Substitutions in a minibinder against glutamyl-tRNA(Gln) amidotransferase subunit A

The surface covered by this 69-residue minibinder was a stretch of helices and neighbouring loops, mixing charged, polar and hydrophobic side chains, on glutamyl-tRNA(Gln) amidotransferase subunit A from Gammaproteobacteria. Every structure and binding effect described here was computed, and none was measured.

Target sequence: MNIISQSVRKGSGKLKVMVKDTIDIQGLKTIAGSRALLGVEPAQDDAEVVKNILKADCEITAKTNLHELAFGITGINHAFGTPVNPKYPELIPGGSSSGSAAAIAAKQADFTLGTDTGGSIRMPAACCGVYGLKPTFGRVSRKGVYPSSSSLDCVGPFTSSVEMIEKAMQIIDPTFKPTECTSAPKLAVLDVKADDIIWNCIRQALQKANLQTTLEKVEHFEAAFDAGMQIINYENWQAFGELTQTGLIGSDVNNRLLKAAETTLDQVKQAEIVRQQLTQELDALLEKYDALILPTLPQIPPKVTEAENTVAFLNLTGLVRPFNLSGHPAISVPLETSEGLPVGLQIVSKHQKDEQLCAIAKFCVDAMQ

Starting binder: MTDDLDFDSPSFQRHAAAALANDDRYGDRIAEIAGDSARLRAFLYTAVTLARAAGREDEFEELLRELER

Backbone model:
């Protein structure tokens, strides 16, 4: 199934945990799904999230596979094999945290950790039909996580339930204190483009739950996709660009890195301005609403056989990438169409209200049943 | 096209602080230089961001060492 990069046996607790192979475990190589990194030295220390897991009642059982260098959205990895999507074997698992999402869908762990620079938790969560949370930017430590510098990236959990999302968050962030949502939240549905099959599934779920919603438009939403792309491009070129000299990076990621090298100073300046504009707009909306609702993905995930040219599908991240730019916490909740196909319901809350986000997600999931 | 980043914006200052806390190379160093000044922290975050984008990170490193002396 190509889920596991490296088998691990660290800790002795009851919760079985796996972590994406961009996250350091002392004594193990962090190879990020790339042959270019096979020669690196073993990590000298555990990532901070790994230290927190090992202090809790957990056992780490694997480092998980991923889209190479965390720089892809399909989860396809020709060098180490593509994780099979356990619930939807013909569909992409999503990326870059493909192994972490697939492991939960295959019931191989109680929770897994991934990273999300441009949707890399929420994409595979939606594809594999599991819960995935991108926490508030800066809330969960990235010490010992590659790339070492990022203005977009968050570490977050995949699970089979919101309750386990909360438990995983308490473990990796000791300041996380679960809360309750005892009355119907005030929800905005964002006016964004997605296929009718996606919106029909989401509208039916909201109607079944008897949740009142108001339609809202975000002026800077489309510009934020482009801005997020510019920033991840320049940051990944800084982090991994020298590896293109090895000849060992797979062609899709290598070509994307070479294109990222062309990012100009003016593009970075403009992208930072868009970040400010989007963040201010979303903050203002979240003074009026408890949470924002939109699809995680604008379409049903493509089949693995259709997604060989992974760059052609970068637009699949149009609904997730803006929240990396703004830093707001976002959770993907798994739904299914009447035909049994995966749909992600994305819920977004205020900065540093990750607890309320989880409580709202639980309220919504309970109401949909 | 506007080049106006607002270094007094609370949302920008929040972002800059979070990004620097995640930056193993410069995070602690900039925090020490900026002290309690959220505005200076946001300015230095912008400076390192633009220096990296321009391929001039070595020049930023030299400046930072001067500020640390």
């Amino acid at each position: 199934m190509n889920i596991i990069s490296q088998s691990v046996r660290k800790g002795s607790g009851k919760l079985k945990v796996m972590v994406k192979d961009t996250i350091d475990i002392q004594g193990l190589k962090t190879i990020a799904g790339s042959r270019a990194l096979l020669g690196v030295e073993p990590a000298q220390d555990d990532a901070e999230v790994v230290k927190n897991i090992l202090k809790a009642d957990c056992e780490i059982t694997a480092k998980t596979n991923l889209h190479e260098l965390a720089f892809g959205i399909t989860g396809i990895n020709h060098a180490f094999g593509t994780p099979v999507n356990p619930k939807y074997p013909e569909l992409i698992p999503g990326g870059s945290s493909s192994g972490s999402a697939a492991a939960i869908a295959a019931k191989q762990a109680d929770f897994t950790l991934g990273t999300d620079t441009g949707g890399s938790i929420r994409m595979p969560a939606a594809c594999c039909g599991v819960y995935g949370l991108k926490p508030t930017f800066g809330r969960v430590s990235r010490k010992g996580v590659y790339p070492s510098s990022s203005s977009l990236d968050c570490v977050g959990p995949f699970t089979s339930s919101v309750e386990m999302i909360e438990k995983a968050m308490q473990i990796i962030d000791p300041t996380f204190k679960p809360t309750e949502c005892t009355s119907a939240p005030k929800l905005a549905v964002l006016d964004v483009k997605a296929d009718d099959i996606i919106w029909n599934c989401i509208r039916q779920a909201l109607q079944k739950a008897n949740l009142q919603t108001t339609l809202e438009k975000v002026e800077h939403f489309e510009a934020a996709f482009d801005a997020g792309m510019q920033i991840i491009n320049y940051e990944n070129w800084q982090a991994f660009g020298e590896l293109t000299q090895t000849g060992l990076i797979g062609s899709d990621v290598n070509n994307r890195l070479l294109k990222a090298a062309e990012t100009t100073l003016d593009q970075v300046k403009q992208a930072e301005i868009v970040r400010q504009q989007l963040t201010q707009e979303l903050d203002a909306l979240l003074e009026k609403y408890d949470a924002l609702i939109l699809p995680t993905l604008p379409q049903i995930p493509p089949k693995v056989t259709e997604a060989e040219n992974t760059v052609a599908f970068l637009n699949l991240t149009g609904l997730v990438r803006p929240f990396n730019l703004s830093g707001h916490p976002a959770i993907s909740v798994p739904l299914e169409t009447s035909e049994g196909l995966p749909v992600g319901l994305q819920i977004v809350s205020k900065h540093q209200k990750d607890e309320q986000l989880c409580a709202i997600a639980k309220f919504c999931v309970d109401a949909m049943q | 096209m506007t080049d106006d980043l607002d270094f007094d914006s609370p949302s920008f200052q929040r972002h800059a602080a979070a990004a620097l806390a995640n930056d193993d190379r410069y995070g602690d160093r900039i925090a020490e230089i900026a002290g309690d000044s959220a505005r200076l922290r946001a300015f230095l975050y912008t400076a390192v961001t633009l220096a990296r984008a321009a391929g001039r990170e070595d020049e930023f490193e030299e400046l930072l060492r001067e500020l640390e002396r």

In the starting model, the binder's N-terminal loop lay along target residues Glu272, Ile273 and Gln276. Its helix 1 ran past the target's Asp283 and Arg275 toward Phe137 and Ser151, and its helix 3 met Tyr234, Leu265, Val268 and Lys269. Each trial was made on, and compared with, the current lead, meaning the best design up to that point.

Trial 1. L5A scored far below the starting design. Leu5, in the binder's N-terminal loop, had packed against the target's Glu272, Ile273 and Gln276, and with alanine there was no reliable pose to inspect. A methyl group probably could not cover Ile273 and the aliphatic stems of its polar neighbours as leucine had.

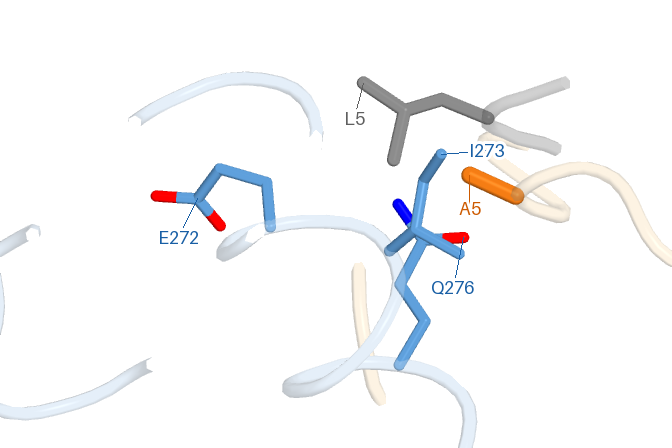
L5A beside target Glu272, Ile273 and Gln276, with the old side chain in gray, the new one in orange and target residues in blue. Throughout, dashed lines are the polar contacts of just the one model drawn; only those that persist from model to model count as bonds in the text.

Trial 2. With L5T, predicted binding was greatly reduced, and again the binder could not be placed with confidence. Threonine is larger than alanine, but it is still short and carries a hydroxyl. Together, the two results suggested that binder position 5 needed nonpolar bulk with enough reach to meet the target helix.

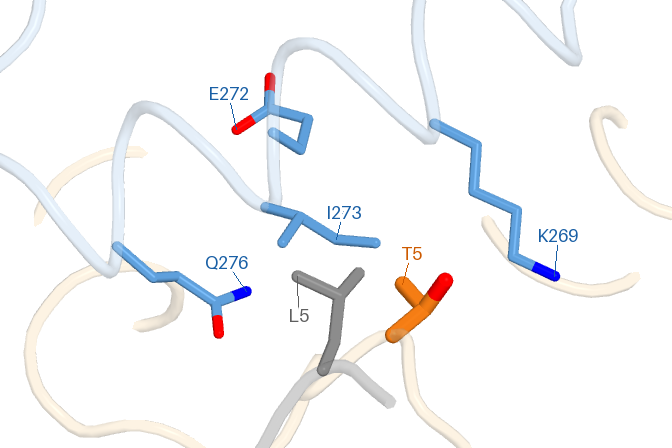
L5T with target Lys269, Glu272, Ile273 and Gln276.

Trial 3. T46I scored above the starting design and became the current lead. Thr46, in binder helix 3, had made no consistent contact with the target, whereas isoleucine packed against Glu272. The binder's Thr49 also gained a backbone hydrogen bond with target Tyr234. Glutamate has two methylene groups beneath its charged tip, and the longer, nonpolar isoleucine plausibly made use of them.

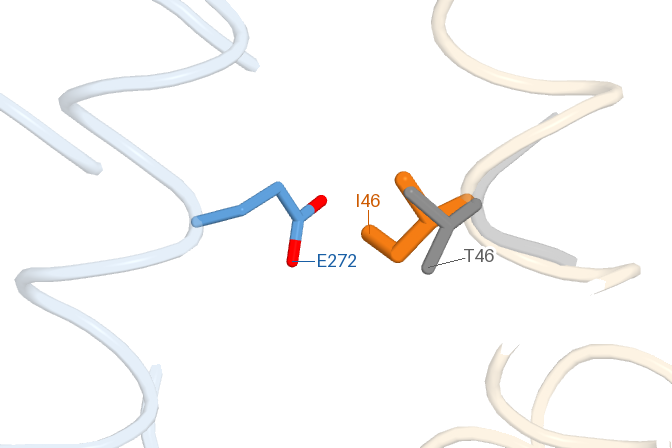
T46I next to target Glu272.

Trial 4. I46A greatly reduced predicted binding. Ile46 had rested on the target's Glu272, and the alanine variant yielded no trustworthy complex. Alanine suits a helix well, so lost packing seemed a likelier cause than poor helix propensity. Of the three residues tried here, the largest and most hydrophobic fared best.

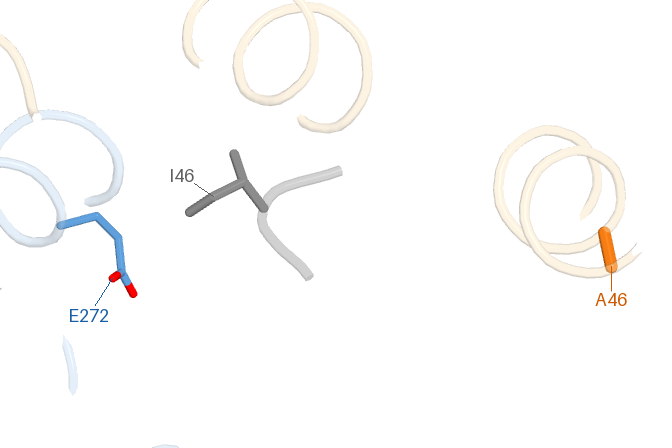
I46A near target Glu272, with the variant superimposed on the earlier design's pose.

Trial 5. A19Q scored well below the current lead. Ala19, in binder helix 1, had packed against target Phe137. Glutamine kept that contact, added packing against Ser151 and hydrogen-bonded to its backbone, but the binder's Asp23 lost a hydrogen bond to target Ser149. These changes did not clearly account for so large a drop. The longer side chain may have crowded the target loop, and its extra hydrogen bond brought no net predicted gain.

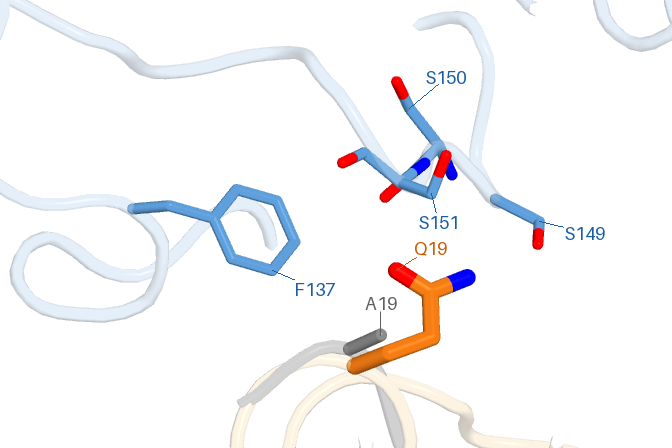
A19Q among target Phe137, Ser149, Ser150 and Ser151.

Trial 6. For S11R, predicted binding was sharply reduced. Ser11, in binder helix 1, had only grazed the target's Thr279, Gln280 and Asp283. Arginine might have seemed a natural partner for that aspartate, but the variant had no dependable pose. Perhaps there was too little room for it, or the added positive charge was unwelcome near the binder's own Arg14.

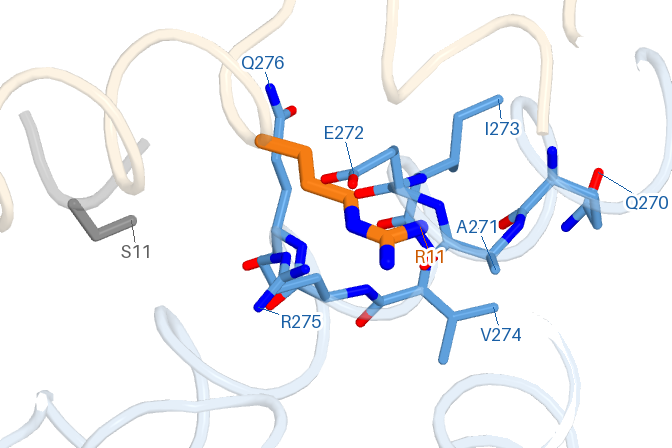
S11R and the target stretch from Gln270 to Gln276, with the variant overlaid on the earlier design's pose.

Trial 7. N22R scored far below the current lead. Asn22, farther along binder helix 1, had been in only light contact with the target's Arg142 and Ser148, and the arginine variant could not be positioned reliably. Placing a long cationic side chain near Arg142 could have caused repulsion or crowding, although there was no pose to confirm either.

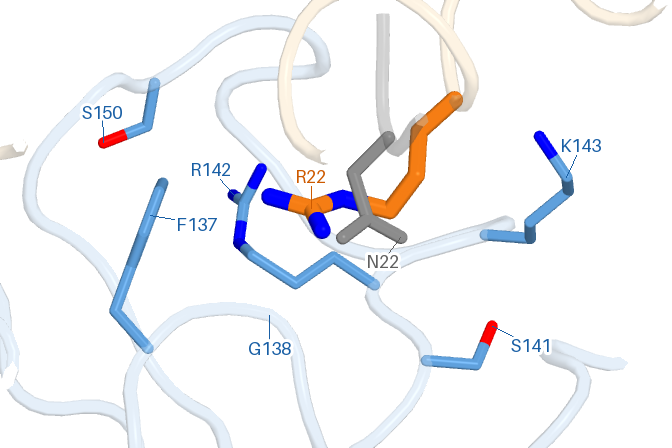
N22R near target Phe137, Arg142 and Ser150, with the variant set onto the earlier design's pose.

Trial 8. D6A left predicted binding much reduced. Asp6, in the binder's N-terminal loop, had formed a backbone hydrogen bond with target Gln276, and alanine preserved it. The visible loss was elsewhere, as the binder's Tyr45 stopped packing against target Glu272. This hinted at an indirect role for the aspartate side chain.

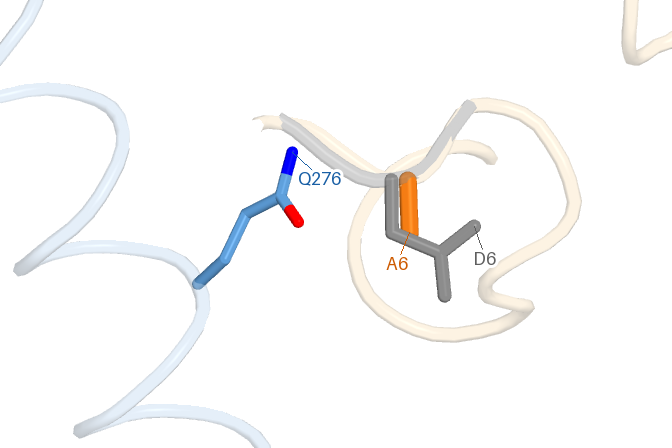
D6A alongside target Gln276.

Trial 9. D6E also scored far below the current lead. The backbone hydrogen bond to target Gln276 survived, as did the negative charge, so the contacts offered no explanation. Since both alanine and glutamate fared badly, the exact geometry of Asp6 may have mattered. Aspartate often shapes a loop by hydrogen-bonding to nearby backbone amides, which glutamate, one methylene longer, does less readily.

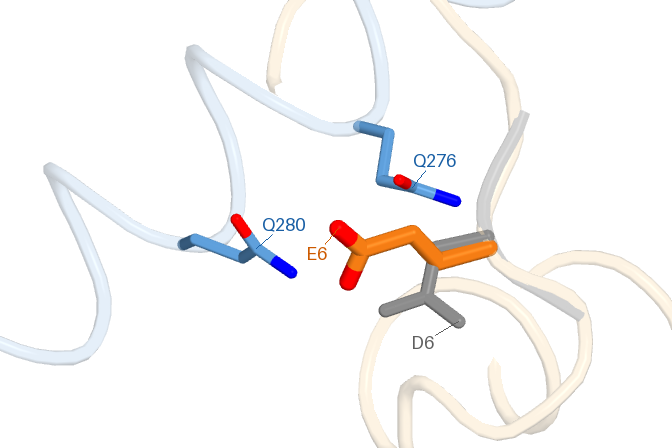
D6E with target Gln276 and Gln280.

Trial 10. With H15Y, predicted binding was heavily reduced. His15, in binder helix 1, had packed against the target's Phe137, Ser151 and Arg275 and hydrogen-bonded to Arg275. Tyrosine gave no credible pose. It is also aromatic, but it is longer and holds its polar group at the far end, so it probably could not reproduce the imidazole's fit and hydrogen bond together.

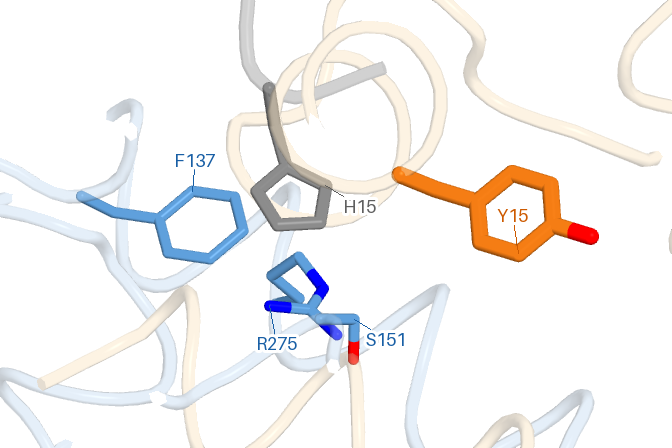
H15Y among target Phe137, Ser151 and Arg275, with the variant superimposed on the earlier design's pose.

Trial 11. A53D scored well below the current lead. Ala53, in binder helix 3, had sat against a hydrophobic patch formed by the target's Tyr234, Leu265 and Val268. With aspartate, the placement of the binder became uncertain. The likely cost was stripping water from a carboxylate in a site with no positive charge to compensate.

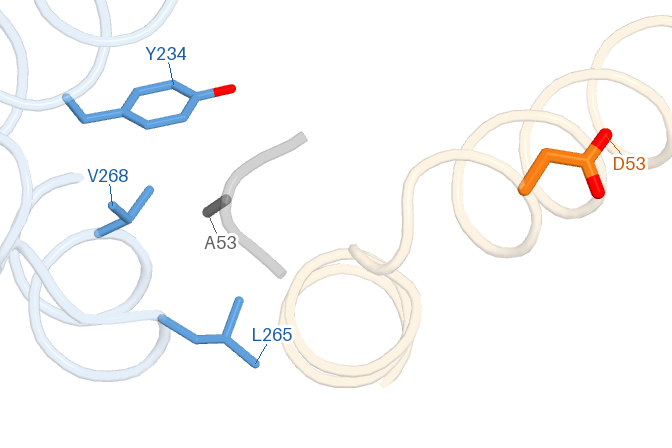
A53D against target Tyr234, Leu265 and Val268, with the variant overlaid on the earlier design's pose.

Trial 12. L5F improved predicted binding, and this design, still carrying T46I, became the current lead. Leucine had touched the target's Glu272, Ile273 and Gln276, while phenylalanine packed against the first two. The binder's Ala53 gained a backbone hydrogen bond with target Tyr234, and Thr49 lost its own. Also lost were the salt bridge from binder Arg14 to target Asp283 and the hydrogen bond from binder Asp23 to target Ser149, so neither appeared essential. The contacts alone did not explain the gain, but a broad ring covering nonpolar surface would fit the poor showing of alanine and threonine here.

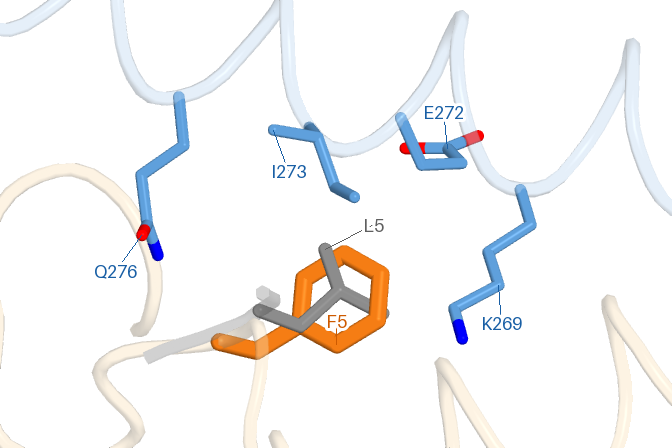
L5F with target Lys269, Glu272, Ile273 and Gln276.

Trial 13. T49Y/L50P scored far below the current lead. Both positions lay in binder helix 3. Thr49 had only brushed the target's Tyr234, Val268 and Glu272, whereas tyrosine packed against Ser151 and hydrogen-bonded to its backbone. Leu50 had packed against target Leu265 and Lys269, but proline held no lasting contact. The binder also lost packing of His15 on Ser151, Ala53 on Val268 and Ala54 on Leu265. Proline could have distorted the helix, and tyrosine could have displaced His15, but neither substitution was tested alone.

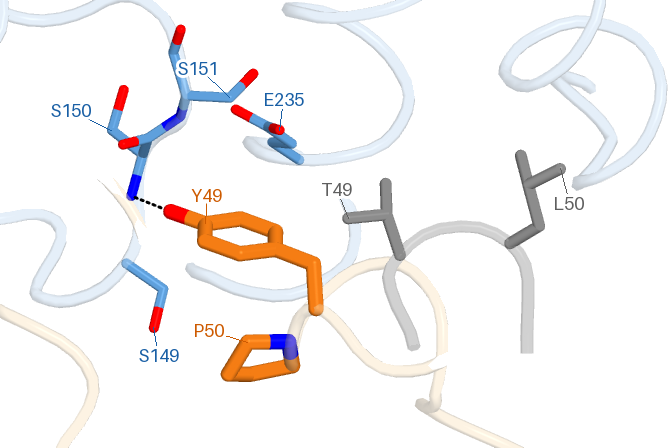
T49Y/L50P with target Ser149, Ser150, Ser151 and Glu235, with the old binder superimposed on the new pose.

Trial 14. S9N/A53V scored above the current lead and replaced it. At binder loop position 9, asparagine only grazed target Gln280, as serine had. Val53 packed against the same Tyr234, Leu265 and Val268 as alanine, without the backbone hydrogen bond to Tyr234. Meanwhile, the binder's Arg14 gained a hydrogen bond to the backbone of target Phe137, and His15 traded packing on Ser151 for a hydrogen bond to its backbone. Valine may have filled the hydrophobic patch better, consistent with the result for aspartate, but the gain could only be credited to the pair.

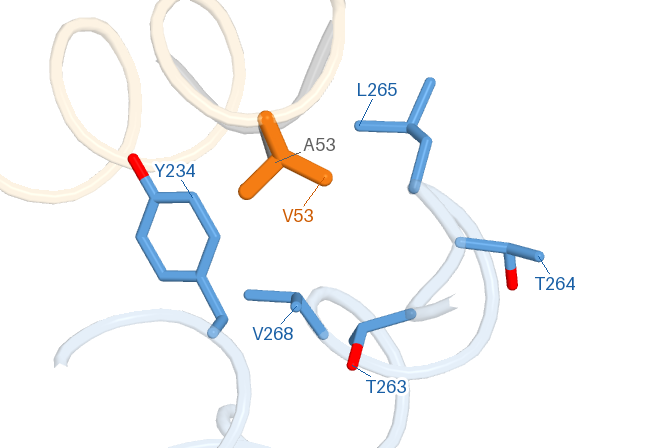
A53V among target Tyr234, Thr263, Thr264, Leu265 and Val268.

The best design overall carried L5F/S9N/T46I/A53V. It scored far above the starting design, and its interface was predicted with confidence.

Final binder: MTDDFDFDNPSFQRHAAAALANDDRYGDRIAEIAGDSARLRAFLYIAVTLARVAGREDEFEELLRELER

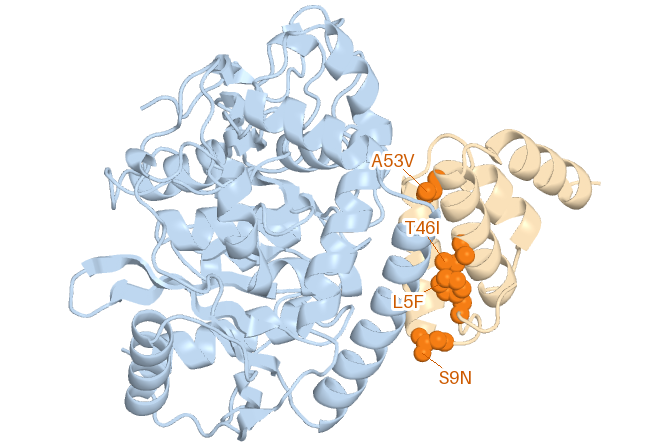
The whole final complex, with the target in pale blue, the binder in pale orange and side chains that differ from the start as orange spheres.

For this target, the predictions favored nonpolar packing along the helix bearing Leu265, Val268, Glu272 and Ile273. Binder position 5 did best with a large hydrophobe, phenylalanine over leucine, and position 46 with isoleucine against Glu272. Position 53 suited a compact nonpolar residue facing the target's Tyr234, Leu265 and Val268, though valine was tested only alongside Asn9. Binder residues Leu50 and Ala54 completed that face.

Elsewhere, the predictions favored keeping the binder's Asp6 in its loop, His15 between the target's Phe137, Ser151 and Arg275, and the small Ala19 against Phe137. They argued against shrinking position 5 or 46, putting a carboxylate at 53, placing arginine at 11 or 22, or combining Tyr49 with Pro50. Even similar residues, glutamate for Asp6 and tyrosine for His15, were predicted to bind much less well.